Researcher: The target is a HutD family protein from an unclassified Sphingobium: MSEVPPIVRLRDCPSVPWLNGGGTTRLLWSDADGQDGFDRRISIATIKAPGPFTLLPGVDRSLLLFEGDGLVLDVDGHRLFLQPTVPLVFSGEQAVLVPAGQAPVRLLNVMTRRARWTHWLRCGDESAADADCHVLLADGPAGSGMEAGDMVTAAKGLAVAHIGFRPRNLSERRRISAGLRR

The starting minibinder is: MDEVYFNVKGELHRLPRLLGEGGADSFVKQLEEKIKKMDDLSEKEYKKYLKNIKSFKKVLKRLE

A model of the two together, with the target as the first chain:
Amino acid sequence: MSEVPPIVRLRDCPSVPWLNGGGTTRLLWSDADGQDGFDRRISIATIKAPGPFTLLPGVDRSLLLFEGDGLVLDVDGHRLFLQPTVPLVFSGEQAVLVPAGQAPVRLLNVMTRRARWTHWLRCGDESAADADCHVLLADGPAGSGMEAGDMVTAAKGLAVAHIGFRPRNLSERRRISAGLRR
Amino acid sequence: MDEVYFNVKGELHRLPRLLGEGGADSFVKQLEEKIKKMDDLSEKEYKKYLKNIKSFKKVLKRLE
């Protein structure tokens, strides 16, 4: 099973346009062992036009804004504000779209295959010992070469998103497969 | 769709439907009053949400 790398430079990740033309994605990391292309995925999205998100059944998602003033998202008909430094959590089965009239933003996107993994996403300038990786929310110190959106080794004083992954145990996997989870 | 939810410390705060000009100003004022009354916010958290409410106002005015 692949491990999350300690360092990824966002500028080295190819920018891939969305099919609907509403944005682009740079992949920081995904595991290679996912049967449907991934079980765990970390990416940076640039949203620059209105439009829907791709439905991803069986995937749990967390978003964290790191560039821009914020973004109103319509989630199953309810408008939610994605504010700076506050994660927004939803499932890949939910219908999400970006309403028209908004300025471009960049956001961190963390996804897990629900049947096999959970994740957490927390914003802060302090280290989190139980995190698997860290993504910069702002440029690092002058001369460091560290830029917002980079995956970095955590250091005290850096503004980062902390990301952790936890495999689901066998009992939880059986409940999800049987449709008994909420 | 006129209702927008703003998250404060895990709680979603729904504003009523915005009507006419000044709706963003009214909503922002209501949010500021709500967070002033919350006794479980640290000073750092309070300043963070005030900054985010200013950003939210910019977004709402663009949508009006």

Modeller: Every verdict on binding comes from assessing predicted interfaces, so structures and outcomes alike are computed, not measured.

Researcher: What does V59T do in the binder's second helix?

Modeller: Val59 rests against the target's Asp69, Gly70 and Phe81. The substitution is predicted to diminish binding. Threonine keeps only the Phe81 contact. It is shaped like valine, so the likely cost is placing a hydroxyl where a methyl group suits the surface.

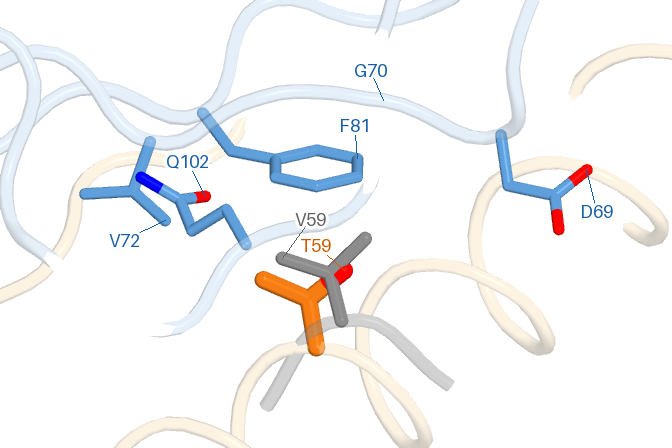
V59T, with the old side chain gray, the new one orange, and target residues including Asp69, Gly70 and Phe81 blue. These views use one predicted model apiece and draw its polar contacts as dashes; the description keeps to bonds found in a majority of the models.

Researcher: And E3D with V4P, in the first strand?

Modeller: Glu3 grazes the target's Arg79, and Val4 leans on it. Predicted binding is far weaker, and the variant has no reliable docked position. Proline lacks an amide hydrogen and may disrupt this strand's pairing with the target, though the two substitutions are not separated.

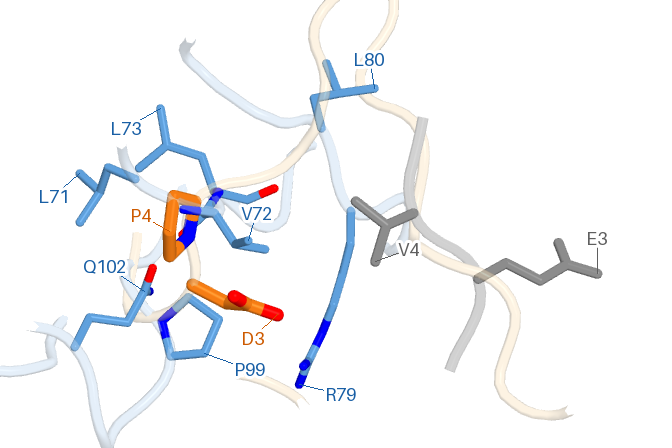
E3D and V4P laid onto the parent's pose, near target residues including Val72, Arg79 and Leu80.

Researcher: What about K58H, in the second helix?

Modeller: Lys58 only just reaches the target's Asp69. This variant underperforms in silico. Histidine makes no lasting contact, and the binder's Arg62 and Leu63 lose target Gln102 and Gly101, respectively. A long, positive side chain probably suits the nearby aspartate better.

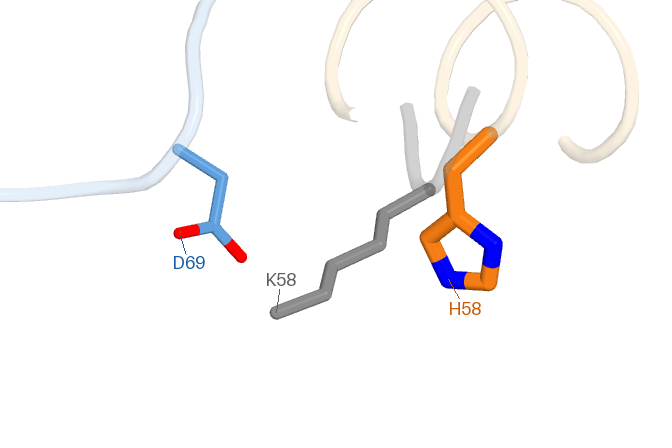
K58H beside the target's Asp69.

Researcher: How does E3L fare?

Modeller: Glu3 has just its faint contact with target Arg79. Leucine is predicted to diminish binding sharply. It lies against Arg79, but the backbone hydrogen bond to that residue passes from binder Tyr5 to Val4, which also bonds to target Phe81. This suggests that leucine pulls the strand into a less favorable register.

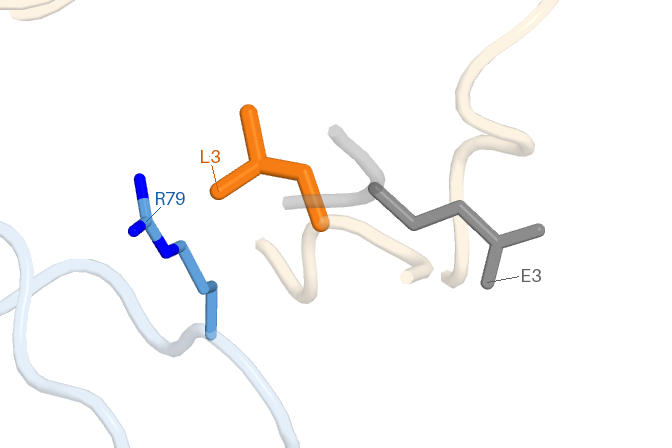
E3L beside the target's Arg79.

Researcher: What happens with M1D and Y49N together?

Modeller: Met1, at the binder's tip, brushes target Gly77, while Tyr49 in the second helix skims target Gln83 and Val86. Predicted binding is weaker. Neither new residue holds a contact, and binder Asn52 loses its hydrogen bond to Gln83. Either substitution could be responsible.

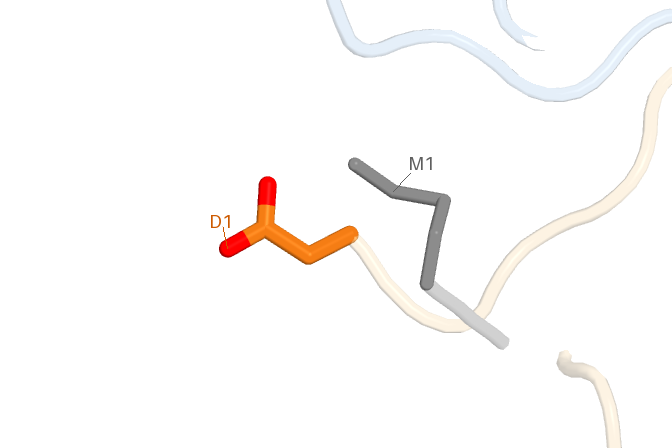
M1D, with the old binder laid onto the new pose and no target residue close enough to draw.

Researcher: And R62Y, near the end of the second helix?

Modeller: Arg62 lies along Gln102 and Ala103 in a target loop. The variant underperforms in silico. Tyrosine only grazes target Gly101 and Ala103, and binder Leu63 loses Gly101. A rigid ring may follow this loop less well than a flexible chain.

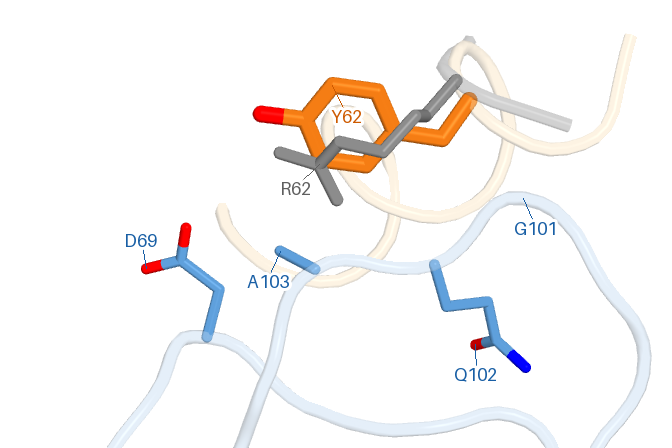
R62Y with the target's Asp69, Gly101, Gln102 and Ala103.

Researcher: What does reversing a charge with E3R do?

Modeller: Glu3 sits at the fringe of target Arg79. Predicted binding is essentially unchanged, and the parent sequence stays. Arginine makes the same slight contact, so the sign of the charge seems unimportant. Given the leucine result, staying polar may matter more.

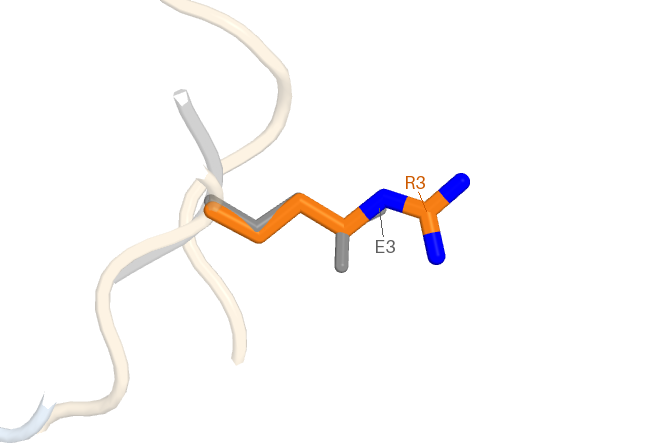
E3R, with no target residue close enough to draw.

Researcher: What about N7A, in the first strand?

Modeller: Asn7 meets target Val86 and hydrogen-bonds through its backbone to target Gln83. Alanine is predicted to diminish binding. The backbone bond survives, but the Val86 contact goes, probably because a methyl group is too short.

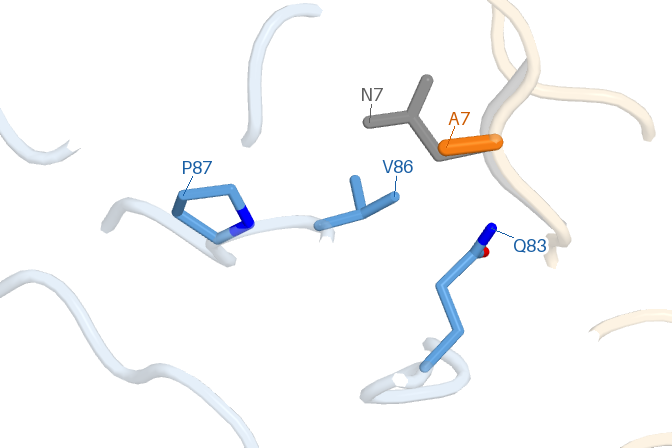
N7A with the target's Gln83, Val86 and Pro87.

Researcher: How do V4Y and N52S do together?

Modeller: Val4 touches target Arg79. Asn52, in the second helix, sits against target Gln83 and Pro84, hydrogen-bonding to the former and to the latter's backbone. The pair outperforms in silico, and this variant becomes the parent sequence. Tyr4 reaches target Val72 as well as Arg79, while Ser52 only brushes Phe81 and Gln83. Binder Tyr5 gains target His78, and binder Lys58 settles against Asp69. The binder may be seated better, but neither substitution can take sole credit.

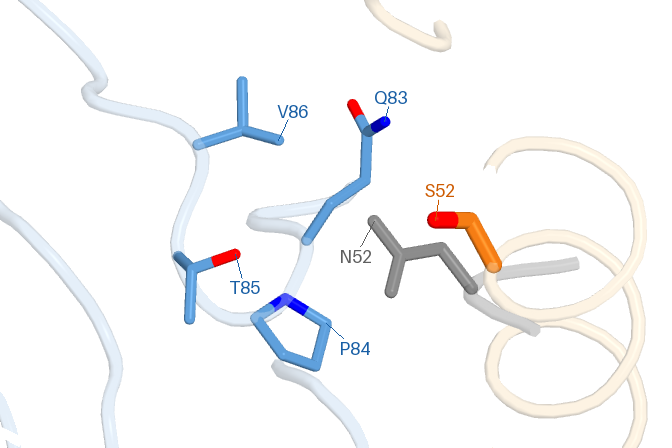
N52S with the target's Gln83, Pro84, Thr85 and Val86.

Researcher: From that parent, what does S52P do?

Modeller: Ser52 lightly contacts target Phe81 and Gln83. With proline, predicted binding is much weaker, and no dependable binding arrangement emerges. Proline probably distorts the helix that presents much of the interface.

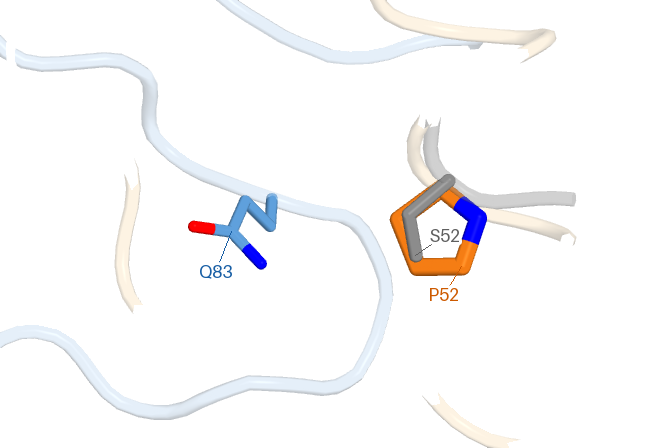
S52P beside the target's Gln83.

Researcher: And Y4I with R62K?

Modeller: Tyr4 touches target Val72 and Arg79. In this parent, Arg62 hydrogen-bonds to the backbone of target Gly101 besides lying along Gln102 and Ala103. The variant underperforms badly in silico. Ile4 scarcely reaches Arg79, and Lys62 keeps only Ala103. Positive charge alone may not replace arginine's broad guanidinium group, although isoleucine could share the blame.

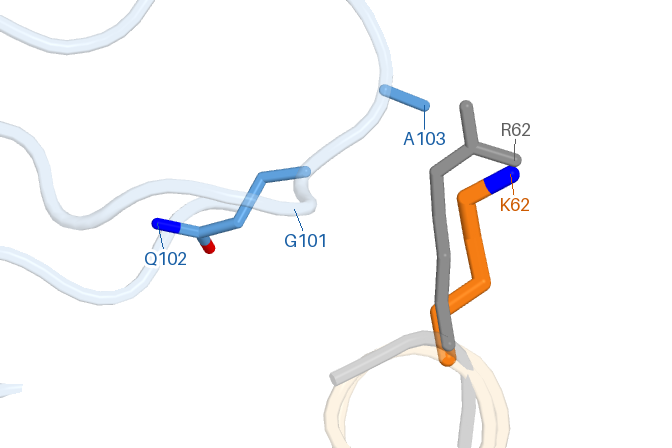
R62K with the target's Gly101, Gln102 and Ala103.

Researcher: What comes of Y49F?

Modeller: Tyr49 makes a glancing contact with target Gln83. Removing its hydroxyl is predicted to diminish binding greatly. Phenylalanine has no persistent target contact. The hydroxyl appears to matter, but the contacts don't explain so large an effect.

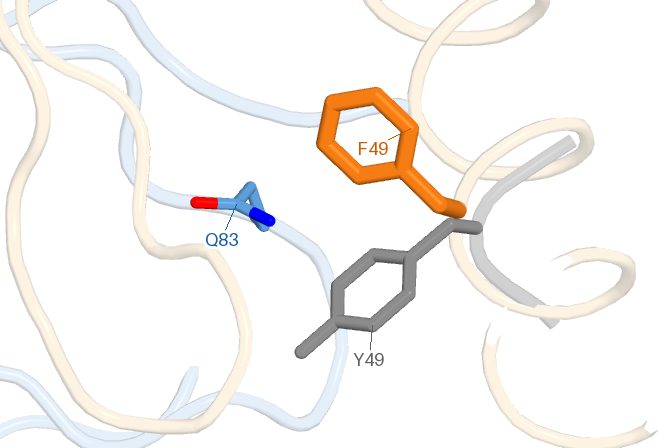
Y49F beside the target's Gln83.

Researcher: What about L12I and K44R?

Modeller: Leu12, in the second strand, rests on target Leu80, and Lys44, in the second helix, just reaches target Asp125. Predicted binding is far weaker. Arg44 forms a salt bridge with Asp125, but Ile12 loses Leu80, and binder Arg17 comes close to the like-charged target Arg79. Lost hydrophobic contact and added repulsion plausibly outweigh the bridge, though neither substitution is isolated.

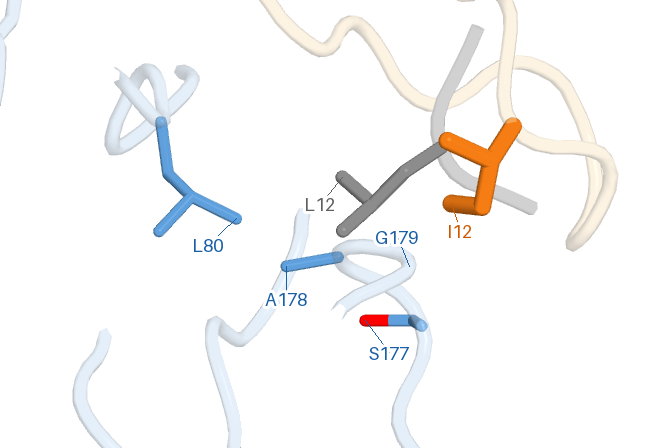
L12I with the target's Leu80, Ser177, Ala178 and Gly179.

Researcher: How does R62E fare?

Modeller: Arg62 engages the target loop from Gly101 to Ala103. This variant underperforms by a wide margin in silico. Glutamate makes only a hydrogen bond to the Ala103 backbone, and binder Leu63 loses Gly101. Shorter reach probably hurts, as may a negative charge in the neighborhood of target Asp69.

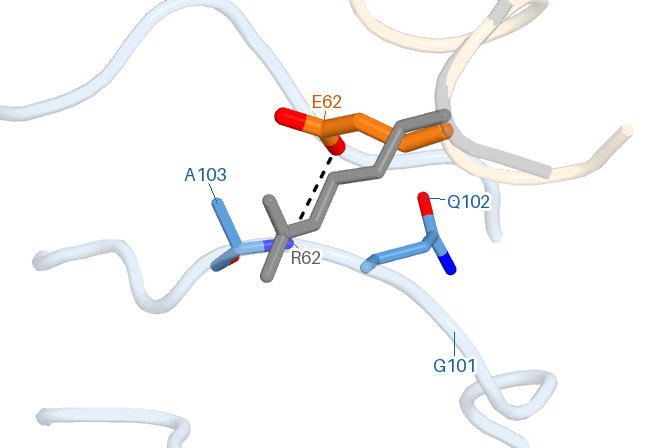
R62E with the target's Gly101, Gln102 and Ala103.

Researcher: And K58M with L60Q, both in the second helix?

Modeller: Lys58 now forms a salt bridge with target Asp69, while Leu60 grazes target Val72. Together the substitutions are predicted to diminish binding severely, leaving the binder's placement uncertain. Methionine cannot make the bridge, and glutamine may unsettle the binder's own hydrophobic packing. Either could account for the loss.

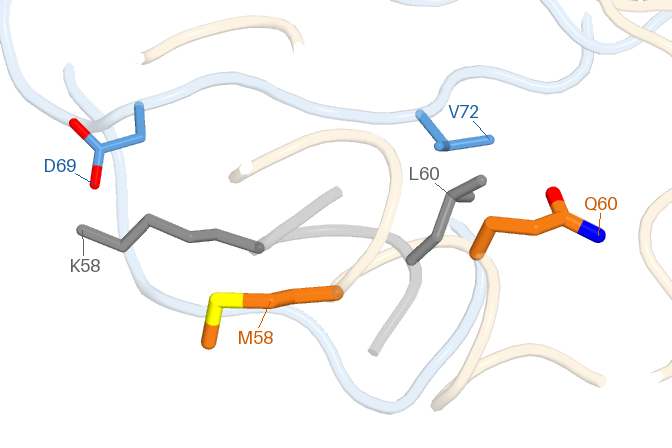
K58M and L60Q with the target's Asp69 and Val72.

Researcher: What does R62Q do?

Modeller: Arg62 again starts out bonded to target Gly101 and in contact with Gln102 and Ala103. Predicted binding is weaker. Like glutamate, glutamine bonds only to the Ala103 backbone. Its smaller penalty suggests that losing arginine's contacts is one cost and adding negative charge another.

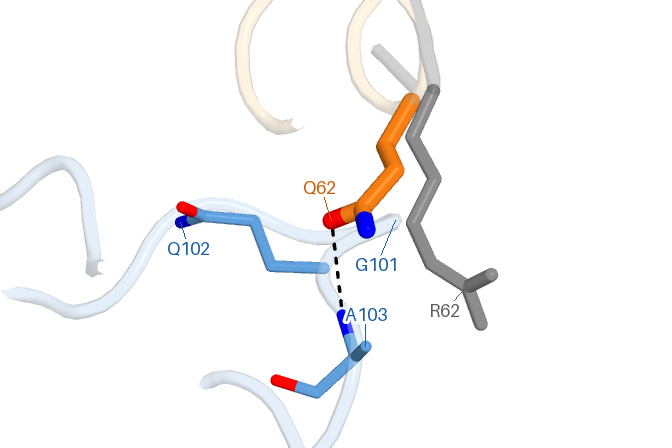
R62Q with the target's Gly101, Gln102 and Ala103.

Researcher: What about the neighboring position, with L63M?

Modeller: Leu63 sits against target Val72, Gly101 and Gln102. Methionine is predicted to boost binding and joins the parent sequence. It keeps Val72 and Gln102 and trades Gly101 for Pro99. Its flexible, unbranched chain probably reaches the nonpolar proline ring more easily.

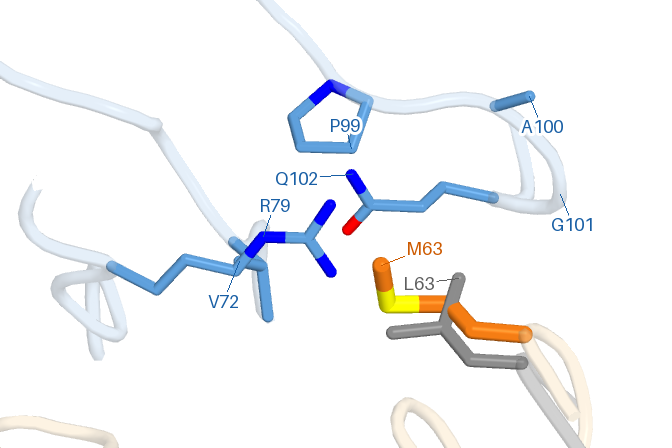
L63M among target residues including Val72, Pro99, Gly101 and Gln102.

Researcher: And Y4V, which restores the starting residue?

Modeller: Tyr4 contacts target Val72 and Arg79. With valine, predicted binding is stronger, so the substitution is kept. Val4 touches only Arg79, and the contacts alone don't explain the gain. It hints that N52S drove the earlier paired improvement, though tyrosine may simply be less useful once binder Met63 is also beside Val72.

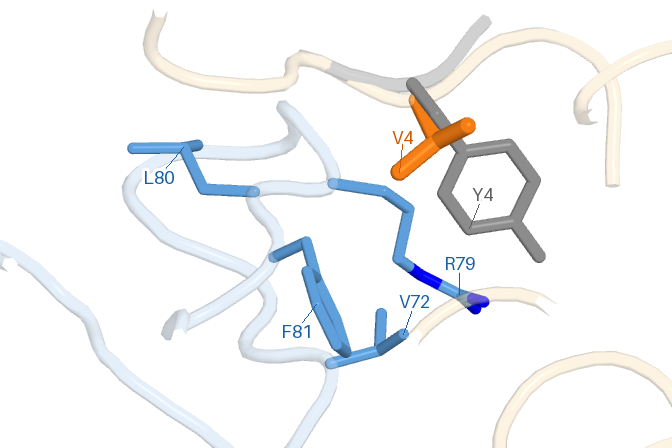
Y4V with the target's Val72, Arg79, Leu80 and Phe81.

Researcher: Which design is best overall?

Modeller: That last variant, which differs from the start by N52S and L63M: MDEVYFNVKGELHRLPRLLGEGGADSFVKQLEEKIKKMDDLSEKEYKKYLKSIKSFKKVLKRME

Its predicted binding is far stronger than the starting design's, and its interface is modelled with confidence.

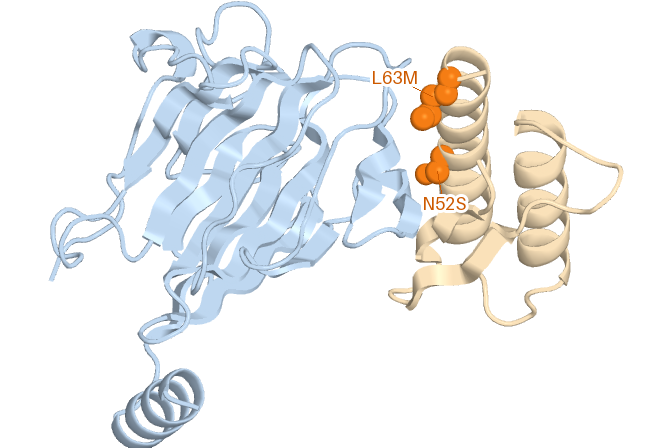
The final complex, with the target pale blue, the binder pale orange, and the side chains changed by N52S and L63M as orange spheres.

Researcher: What does this target want from a binder?

Modeller: The predictions favor a strand paired with the target's Arg79 to Phe81 stretch through the backbone of binder Tyr5. Around it, a compact Val4 meets target Arg79, Tyr5 and Leu12 cover target Leu80, and Asn7 reaches target Gln83 and Val86. The binder's hydrophobic Phe6, Phe56 and Val59 gather around target Phe81.

Along the binder's helix, they favor a positive Lys58 for target Asp69, arginine at 62 for the target's Gly101 to Ala103 loop, and a flexible, nonpolar Met63 for target Val72 and Pro99. Tyrosine is preferred at 49, and a small serine is compatible with position 52.

They disfavor proline in the pairing strand or helix, leucine in place of a charged residue at 3, alanine at 7, threonine at 59 and negative charge at 62, although the evidence on the strand proline comes from a paired substitution. An extra contact or salt bridge is no guarantee of stronger predicted binding when the strand pairing or hydrophobic contacts are disturbed.